Researcher: The target is a NIF system FeS cluster assembly NifU C-terminal domain-containing protein from Chloroflexota: MGDNPPEFPVQEQMEALIGQLDSYISHYHGGGVEMLSFDGHTVRVRLGGACLGCPLSPVTLHGWVEGTIHQFFPNVVVLEEK

The starting binder is a nanobody, numbered sequentially rather than by an antibody scheme: EVQLVESGGGVVQPGGSLRLSCAASGFKIKYGILSWVRQAPGKGPEWVSWILGLGGYAFYADSVKGRFTISRDNSKNTLYLQMNSLRPEDTALYYCATDVPLLGGFSSSSQGTLVTVSS

Predicted complex (target, then binder):
């Protein structure tokens, strides 16, 4: 319990959330998610690795990533870059 | 088997405090997004708070902000909720949840812990 929950810019909050998603995906599935940009309204991500050897479809992984982001940032548009 | 087990609920007077615990097994909480959710009698579930397993970011519903504190201890694989200044409207079944759907969809506790705030 070393950290107070400070008010951080929305940029840093999104980076932390996507880093958490990336850590989960890379540890359990061998792929990842990368944040390419975030301007406060639109986040652009790239999903990697997981769909080549993973039983999950790219659509399913994108849906889970987007749904998780929307749980905590409901007004952000999530776009996947190829 | 992945399990989440809550404890620490009870009956308290308004203004009182309780600390809830959520012991996890079968996965490491550092890889999860961890939440406290409550369900009052006759009502739908209400998100209370969440915390990232990596780092110190914690978030709260407006109704509990300033009164409740979420925390975790990754070495004990345990999530906590410190509840202060309790009000009768905080009466609910409290349960922890994790959003790790890629582990075959497991995401929540089966039982919860009951908090009753009454005079």
């Amino acid at each position: 319990m070393g950290d107070n929950p400070p008010e951080f810019p929305v940029q840093e909050q999104m980076e932390a959330l996507i880093g958490q998603l990336d850590s989960y995906i890379s540890h359990y599935h061998g792929g990842g998610v990368e944040m390419l940009s975030f301007d406060g309204h639109t986040v652009r991500v790239r999903l990697g690795g997981a769909c080549l050897g993973c039983p999950l479809s790219p659509v399913t992984l994108h849906g889970w990533v987007e749904g998780t982001i929307h749980q905590f940032f409901p007004n952000v548009v999530v776009l996947e870059e190829k | 088997e992945v399990q989440l087990v809550e404890s620490g609920g009870g009956v308290v007077q308004p203004g009182g405090s309780l600390r809830l615990s959520c012991a996890a097994s079968g996965f490491k909480i550092k890889y999860g997004i961890l939440s406290w959710v409550r369900q009052a009698p006759g009502k739908g579930p209400e998100w209370v708070s969440w915390i990232l397993g990596l780092g110190g970011y914690a978030f709260y519903a407006d109704s509990v902000k300033g009164r409740f504190t979420i925390s975790r201890d990754n070495s004990k694989n345990t999530l906590y909720l410190q509840m202060n200044s309790l009000r009768p409207e905080d009466t609910a079944l409290y349960y922890c949840a994790t959003d790790v759907p890629l582990l075959g969809g497991f995401s929540s506790s089966s039982q919860g812990t009951l908090v009753t705030v009454s005079s």

Where does it sit?

Modeller: On a mostly helical surface. Target Q20 hydrogen-bonds to the binder's backbone at K30, Y31, G53 and L54, and nonpolar binder side chains cover target A16, L17, Y24, W64 and F72. All structures and outcomes here are computed, not measured.

Researcher: Does I33->V/L103->I make a better or a worse binder?

Modeller: Neither; it is predicted to stay comparable. V33 keeps the contact with target F72 and adds target Q20, while position 103 leaves target Y24. The starting sequence remains the working design, against which the next step is judged.

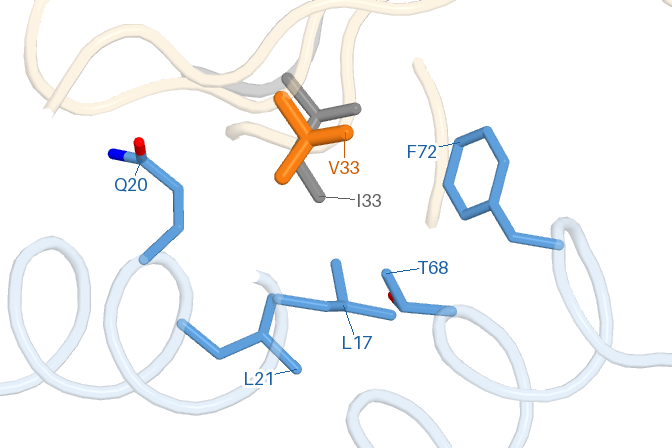
I33->V near target Q20 and F72, with the old side chain gray, the new one orange and target residues blue. The close-ups each come from a single predicted structure, whose polar contacts are dashed; some don't hold up in repeat predictions, and the text doesn't count them.

Researcher: Should I worry about Y31->Q/L102->Y?

Modeller: Yes, binding is predicted to worsen. Binder Y31 lies against target S23, H27 and Y28, and binder L102 against target Y24, H29, L56 and W64. The variant cannot be placed reliably, so its contacts are unknown, and it is dropped.

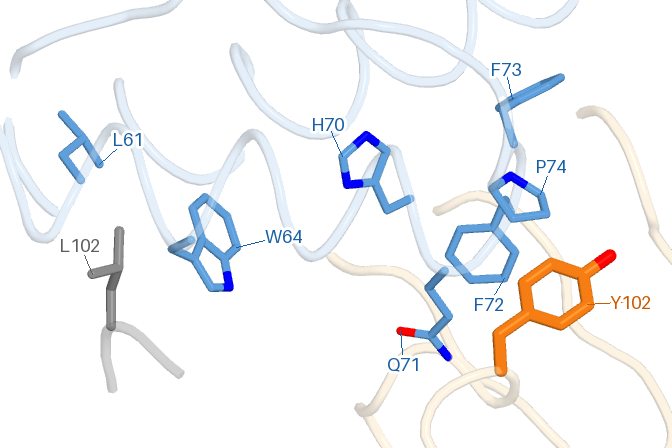
L102->Y overlaid on the earlier design's pose, with target L61, W64 and F72.

Researcher: How does Y31->I/G32->A/P101->L alter recognition?

Modeller: Predicted recognition worsens. The binder gives up the Y31 ring and the proline resting on target W64, and adds a methyl group near target Q20. No dependable pose shows which matters.

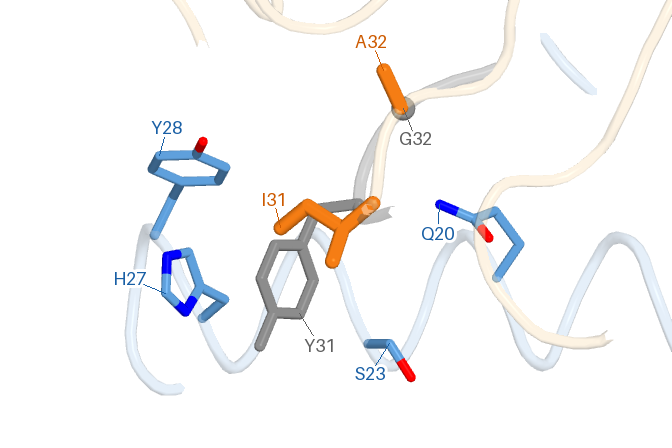
Y31->I/G32->A with target Q20, S23, H27 and Y28.

Researcher: Does Y31->T/I33->Q/P101->Y compromise recognition?

Modeller: Yes, recognition is expected to suffer, and the pose is uncertain. Polar glutamine replaces the isoleucine against target F72, and binder Y31 and P101 go again. Losing the aromatic ring at 31 may be the shared cost, but no step isolates it.

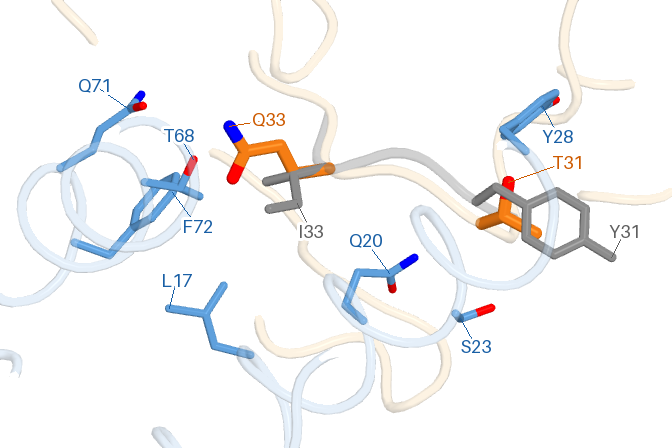
Y31->T/I33->Q overlaid on the earlier pose, with target Q20, Y28 and F72.

Researcher: Is the binder better or worse with V100->L/L103->D?

Modeller: Better, by prediction, and this becomes the working design. L100 meets target Y24 as valine did, while D103 has no lasting contact. Binder P101 gains target Y24 and L56, as binder L102 loses target H29 and L56. The benefit may come from the loop settling differently.

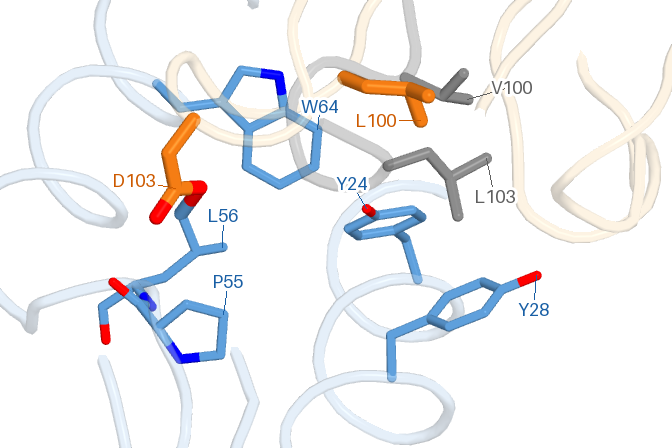
V100->L/L103->D with target Y24, L56 and W64.

Researcher: Is Y31->N/G32->H/D99->L cause for concern?

Modeller: Yes, predicted binding is far worse. In the working design, Y31 hydrogen-bonds to target H27, and D99 to target W64 and T68. Leucine's side chain cannot make such bonds, and histidine adds bulk near target Q20. Any of these could matter; the variant has no reliable placement.

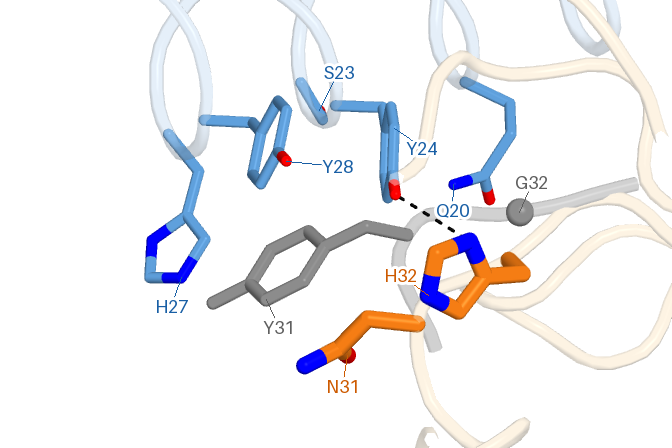
Y31->N/G32->H with target Q20, Y24 and H27.

Researcher: What does Y57->P/L100->V/P101->G do to recognition?

Modeller: Modelled recognition worsens greatly, with no trustworthy pose. Binder Y57 had covered target F8, E12 and A16, hydrogen-bonding to the glutamate. Proline lacks that hydroxyl and restricts the backbone, while the other mutations trim residues that met target Y24.

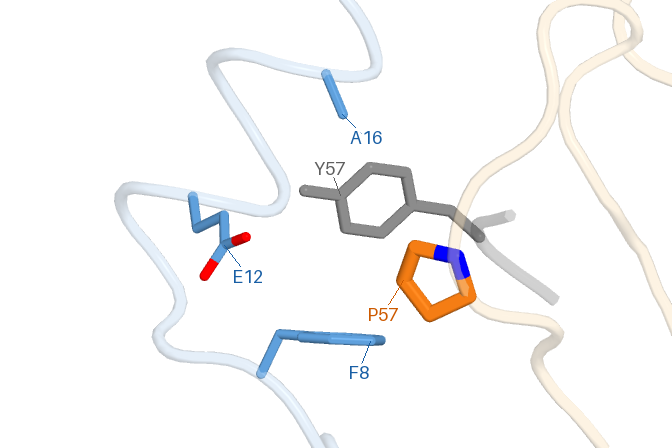
Y57->P overlaid on the earlier pose, with target F8, E12 and A16.

Researcher: Does K28->D/G32->L/L102->P impair recognition?

Modeller: No, predicted recognition improves, and all three carry forward. D28 keeps a backbone hydrogen bond to target Y28. L32 reaches target Y24, whereas glycine only grazed target Q20. P102 rests on target T60 and W64, where leucine had no stable contact left. Binder F27 also gains target Y24 and Y28, so broader nonpolar packing is a plausible cause.

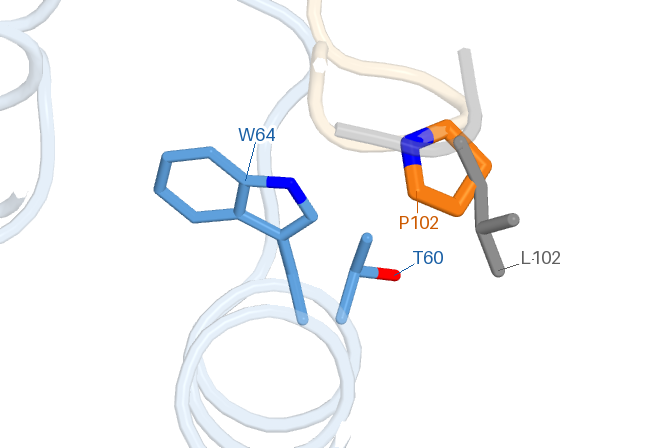
L102->P with target T60 and W64.

Researcher: Does P101->G/D103->G give a better or a worse binder?

Modeller: A worse one, as computed. P101 sat against target Y24, L56 and W64, and D103 made a backbone-to-backbone hydrogen bond with target L56. The glycines only skim the surface and may loosen the loop.

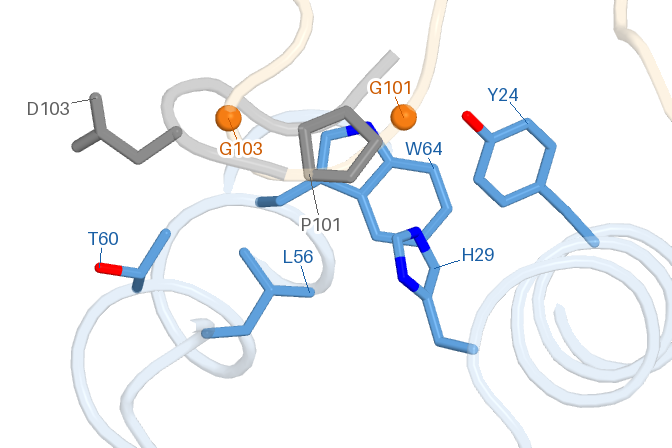
P101->G/D103->G with target Y24, L56, T60 and W64.

Researcher: Should I worry about P101->G alone?

Modeller: Yes, binding is predicted to be far worse. Glycine only brushes target Y24 and W64, and binder F27 and D28 lose their hold on target Y28. In this design, proline apparently supplies useful packing or stiffness. The contacts do not explain why the double mutation costs less.

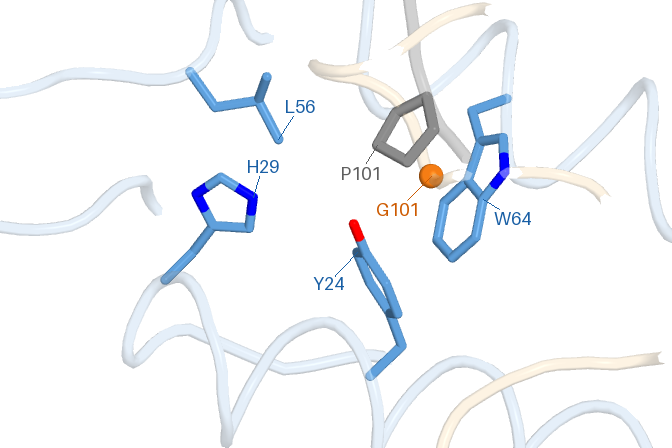
P101->G with target Y24, L56 and W64.

Researcher: How does Y57->V/D103->G affect recognition?

Modeller: It is expected to worsen. V57 still meets target F8 and A16, but G103 loses the backbone bond to target L56, and binder F106 leaves target H29. That points tentatively to position 103, though the mutations are not separated.

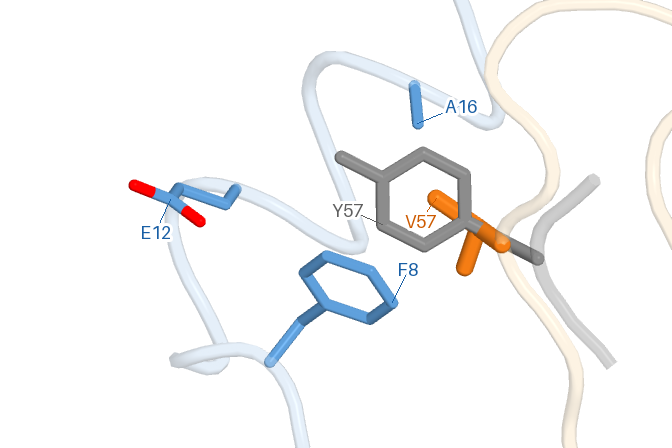
Y57->V with target F8, E12 and A16.

Researcher: Does G55->S compromise recognition?

Modeller: No, modelled recognition improves, and S55 joins the working design. Glycine had no steady contact, and serine only grazes target A16 and Q20. The effect may be indirect: binder L32 gains a backbone bond to target Q20, while binder W50 and F59 reach target Q71 and F72, respectively.

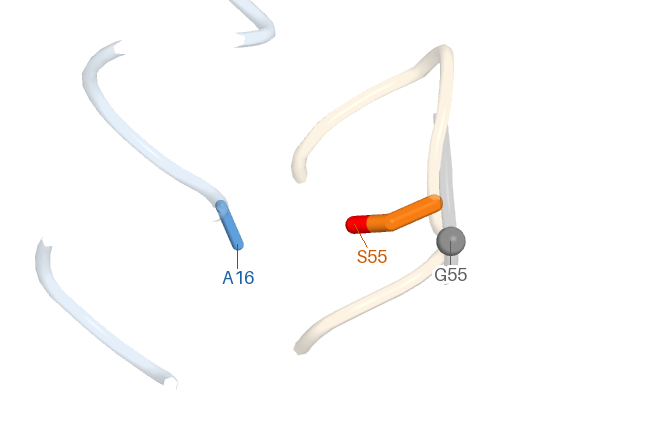
G55->S with target A16.

Researcher: Is the binder better or worse with D28->E?

Modeller: Neither; predicted binding is comparable, so D28 stays. The longer glutamate keeps the charge but loses the backbone bond to target Y28. Binder P102 gains contact with target W64, perhaps offsetting that and other losses.

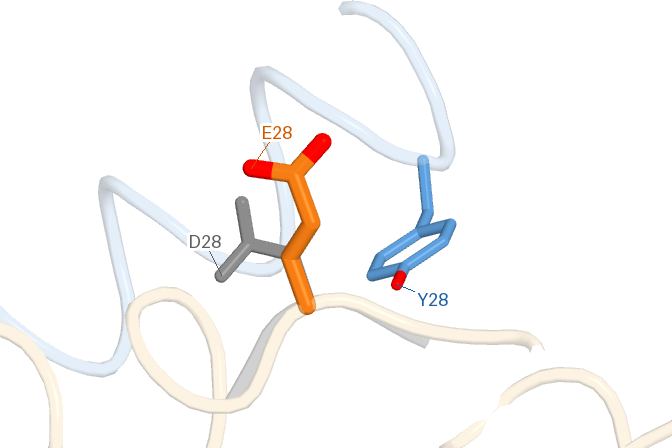
D28->E with target Y28.

Researcher: Is L52->Q cause for concern?

Modeller: Yes, predicted binding falls sharply, and no reliable pose emerges. L52 nestles against target A16, L17 and Q20. Glutamine is similar in size but polar, and burying its amide against that largely nonpolar patch is probably costly.

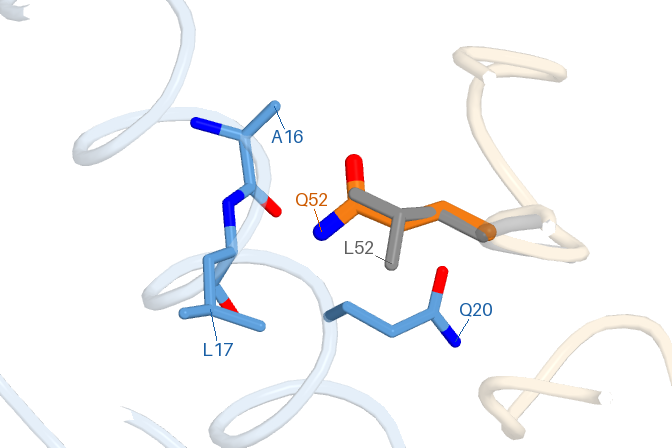
L52->Q overlaid on the earlier pose, with target A16, L17 and Q20.

Researcher: How does Y31->F/L32->N/P101->G alter recognition?

Modeller: Computed recognition is about unchanged, so the working design stands. F31 keeps target S23 and H27 but loses target Y24 and Y28. N32 preserves leucine's contacts with target Q20 and Y24. G101 sheds packing again, but binder P102 picks up target L56 and W64, which may compensate.

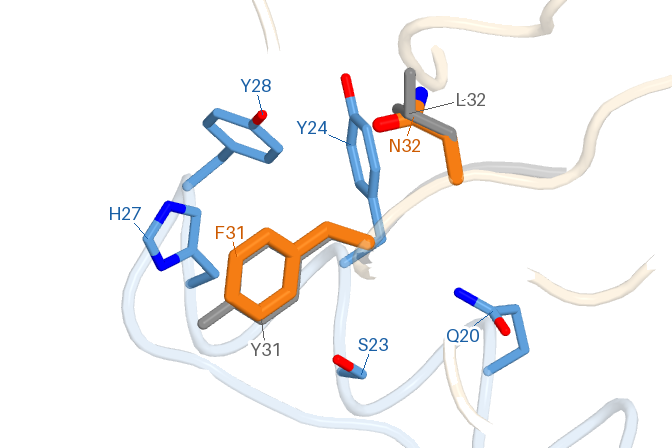
Y31->F/L32->N with target Q20, S23, Y24 and H27.

Researcher: Does D103->M impair recognition?

Modeller: No, it is predicted to be about the same, and D103 stays. Aspartate touches target L56 and hydrogen-bonds to target T60, while methionine finds no steady partner. The contacts do not explain why that is tolerated.

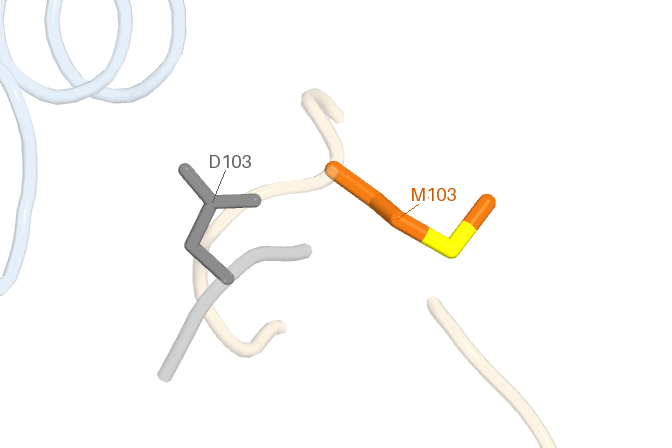
D103->M with the old binder overlaid on the new pose and no target residue close enough to draw.

Researcher: Does L52->W make a better or a worse binder?

Modeller: A far worse one, by prediction, with no dependable placement. Tryptophan is hydrophobic too, but probably too bulky for leucine's space against target A16, L17 and Q20. Together with the glutamine result, this suggests that both shape and polarity matter.

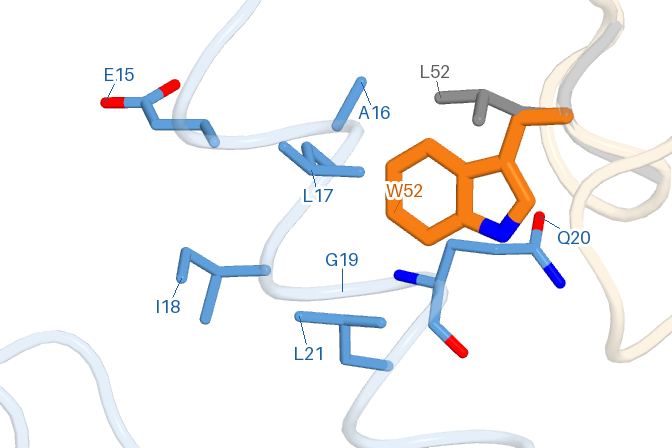
L52->W overlaid on the earlier pose, with target A16, L17 and Q20.

Researcher: Should I worry about L32->N/Y57->V/P101->G?

Modeller: No, it is predicted to enhance binding, and all three are kept. N32 retains target Q20 and Y24. V57 meets target F8, Q13 and A16, where tyrosine by now met only A16. G101 loses proline's packing, but binder L100 gains a backbone bond to target W64, and binder I33 and F59 gain target F72 and F73, respectively. Y57->V and P101->G both appeared in losing steps, so their value seems to depend on the surrounding sequence.

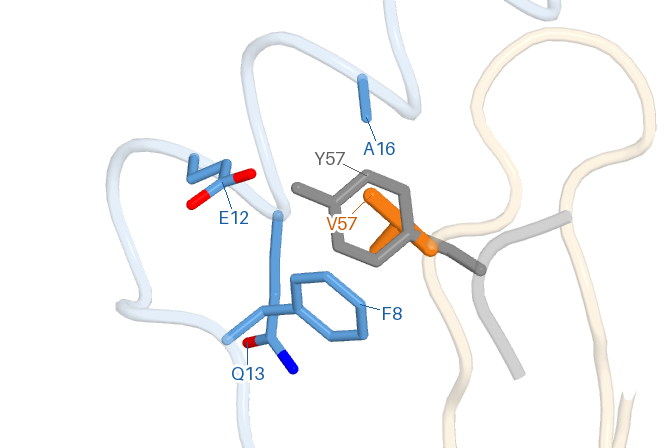
Y57->V with target F8, Q13 and A16.

Researcher: Which design is best overall?

Modeller: This one, with a confidently modelled interface and predicted binding far better than at the start: EVQLVESGGGVVQPGGSLRLSCAASGFDIKYNILSWVRQAPGKGPEWVSWILGLSGVAFYADSVKGRFTISRDNSKNTLYLQMNSLRPEDTALYYCATDLGPDGGFSSSSQGTLVTVSS

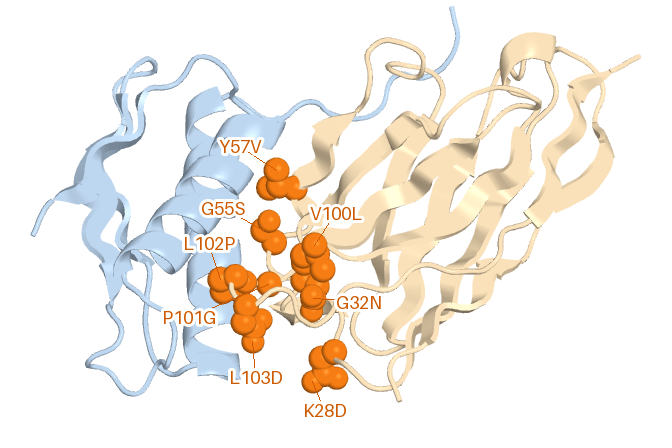
The final complex, with the target pale blue, the binder pale orange and side chains that differ from the start as orange spheres.

Researcher: What does this target want from a binder?

Modeller: The predictions favor backbone hydrogen bonds around target Q20, here from binder positions 30, 31, 32, 53 and 54. Beside them, they favor leucine at 52 against target A16 and L17, serine over glycine at 55, and probably an aromatic ring at 31 against target S23 and H27. At binder position 32, either leucine or asparagine reaches target Y24.

Nonpolar packing surrounds that centre. Binder I33, W50 and F59 cover target F72, binder V57 covers target F8, and binder P102 lies on target Y24, I25, L56 and W64, with L100's backbone bonded to that tryptophan. Binder position 103 does not appear to need a hydrophobic side chain.

The predictions argue against a polar or oversized residue at 52, and less directly against losing the ring at 31. Glycine at 101 is very costly alone, and holds up only in the designs that also carry N32 and S55.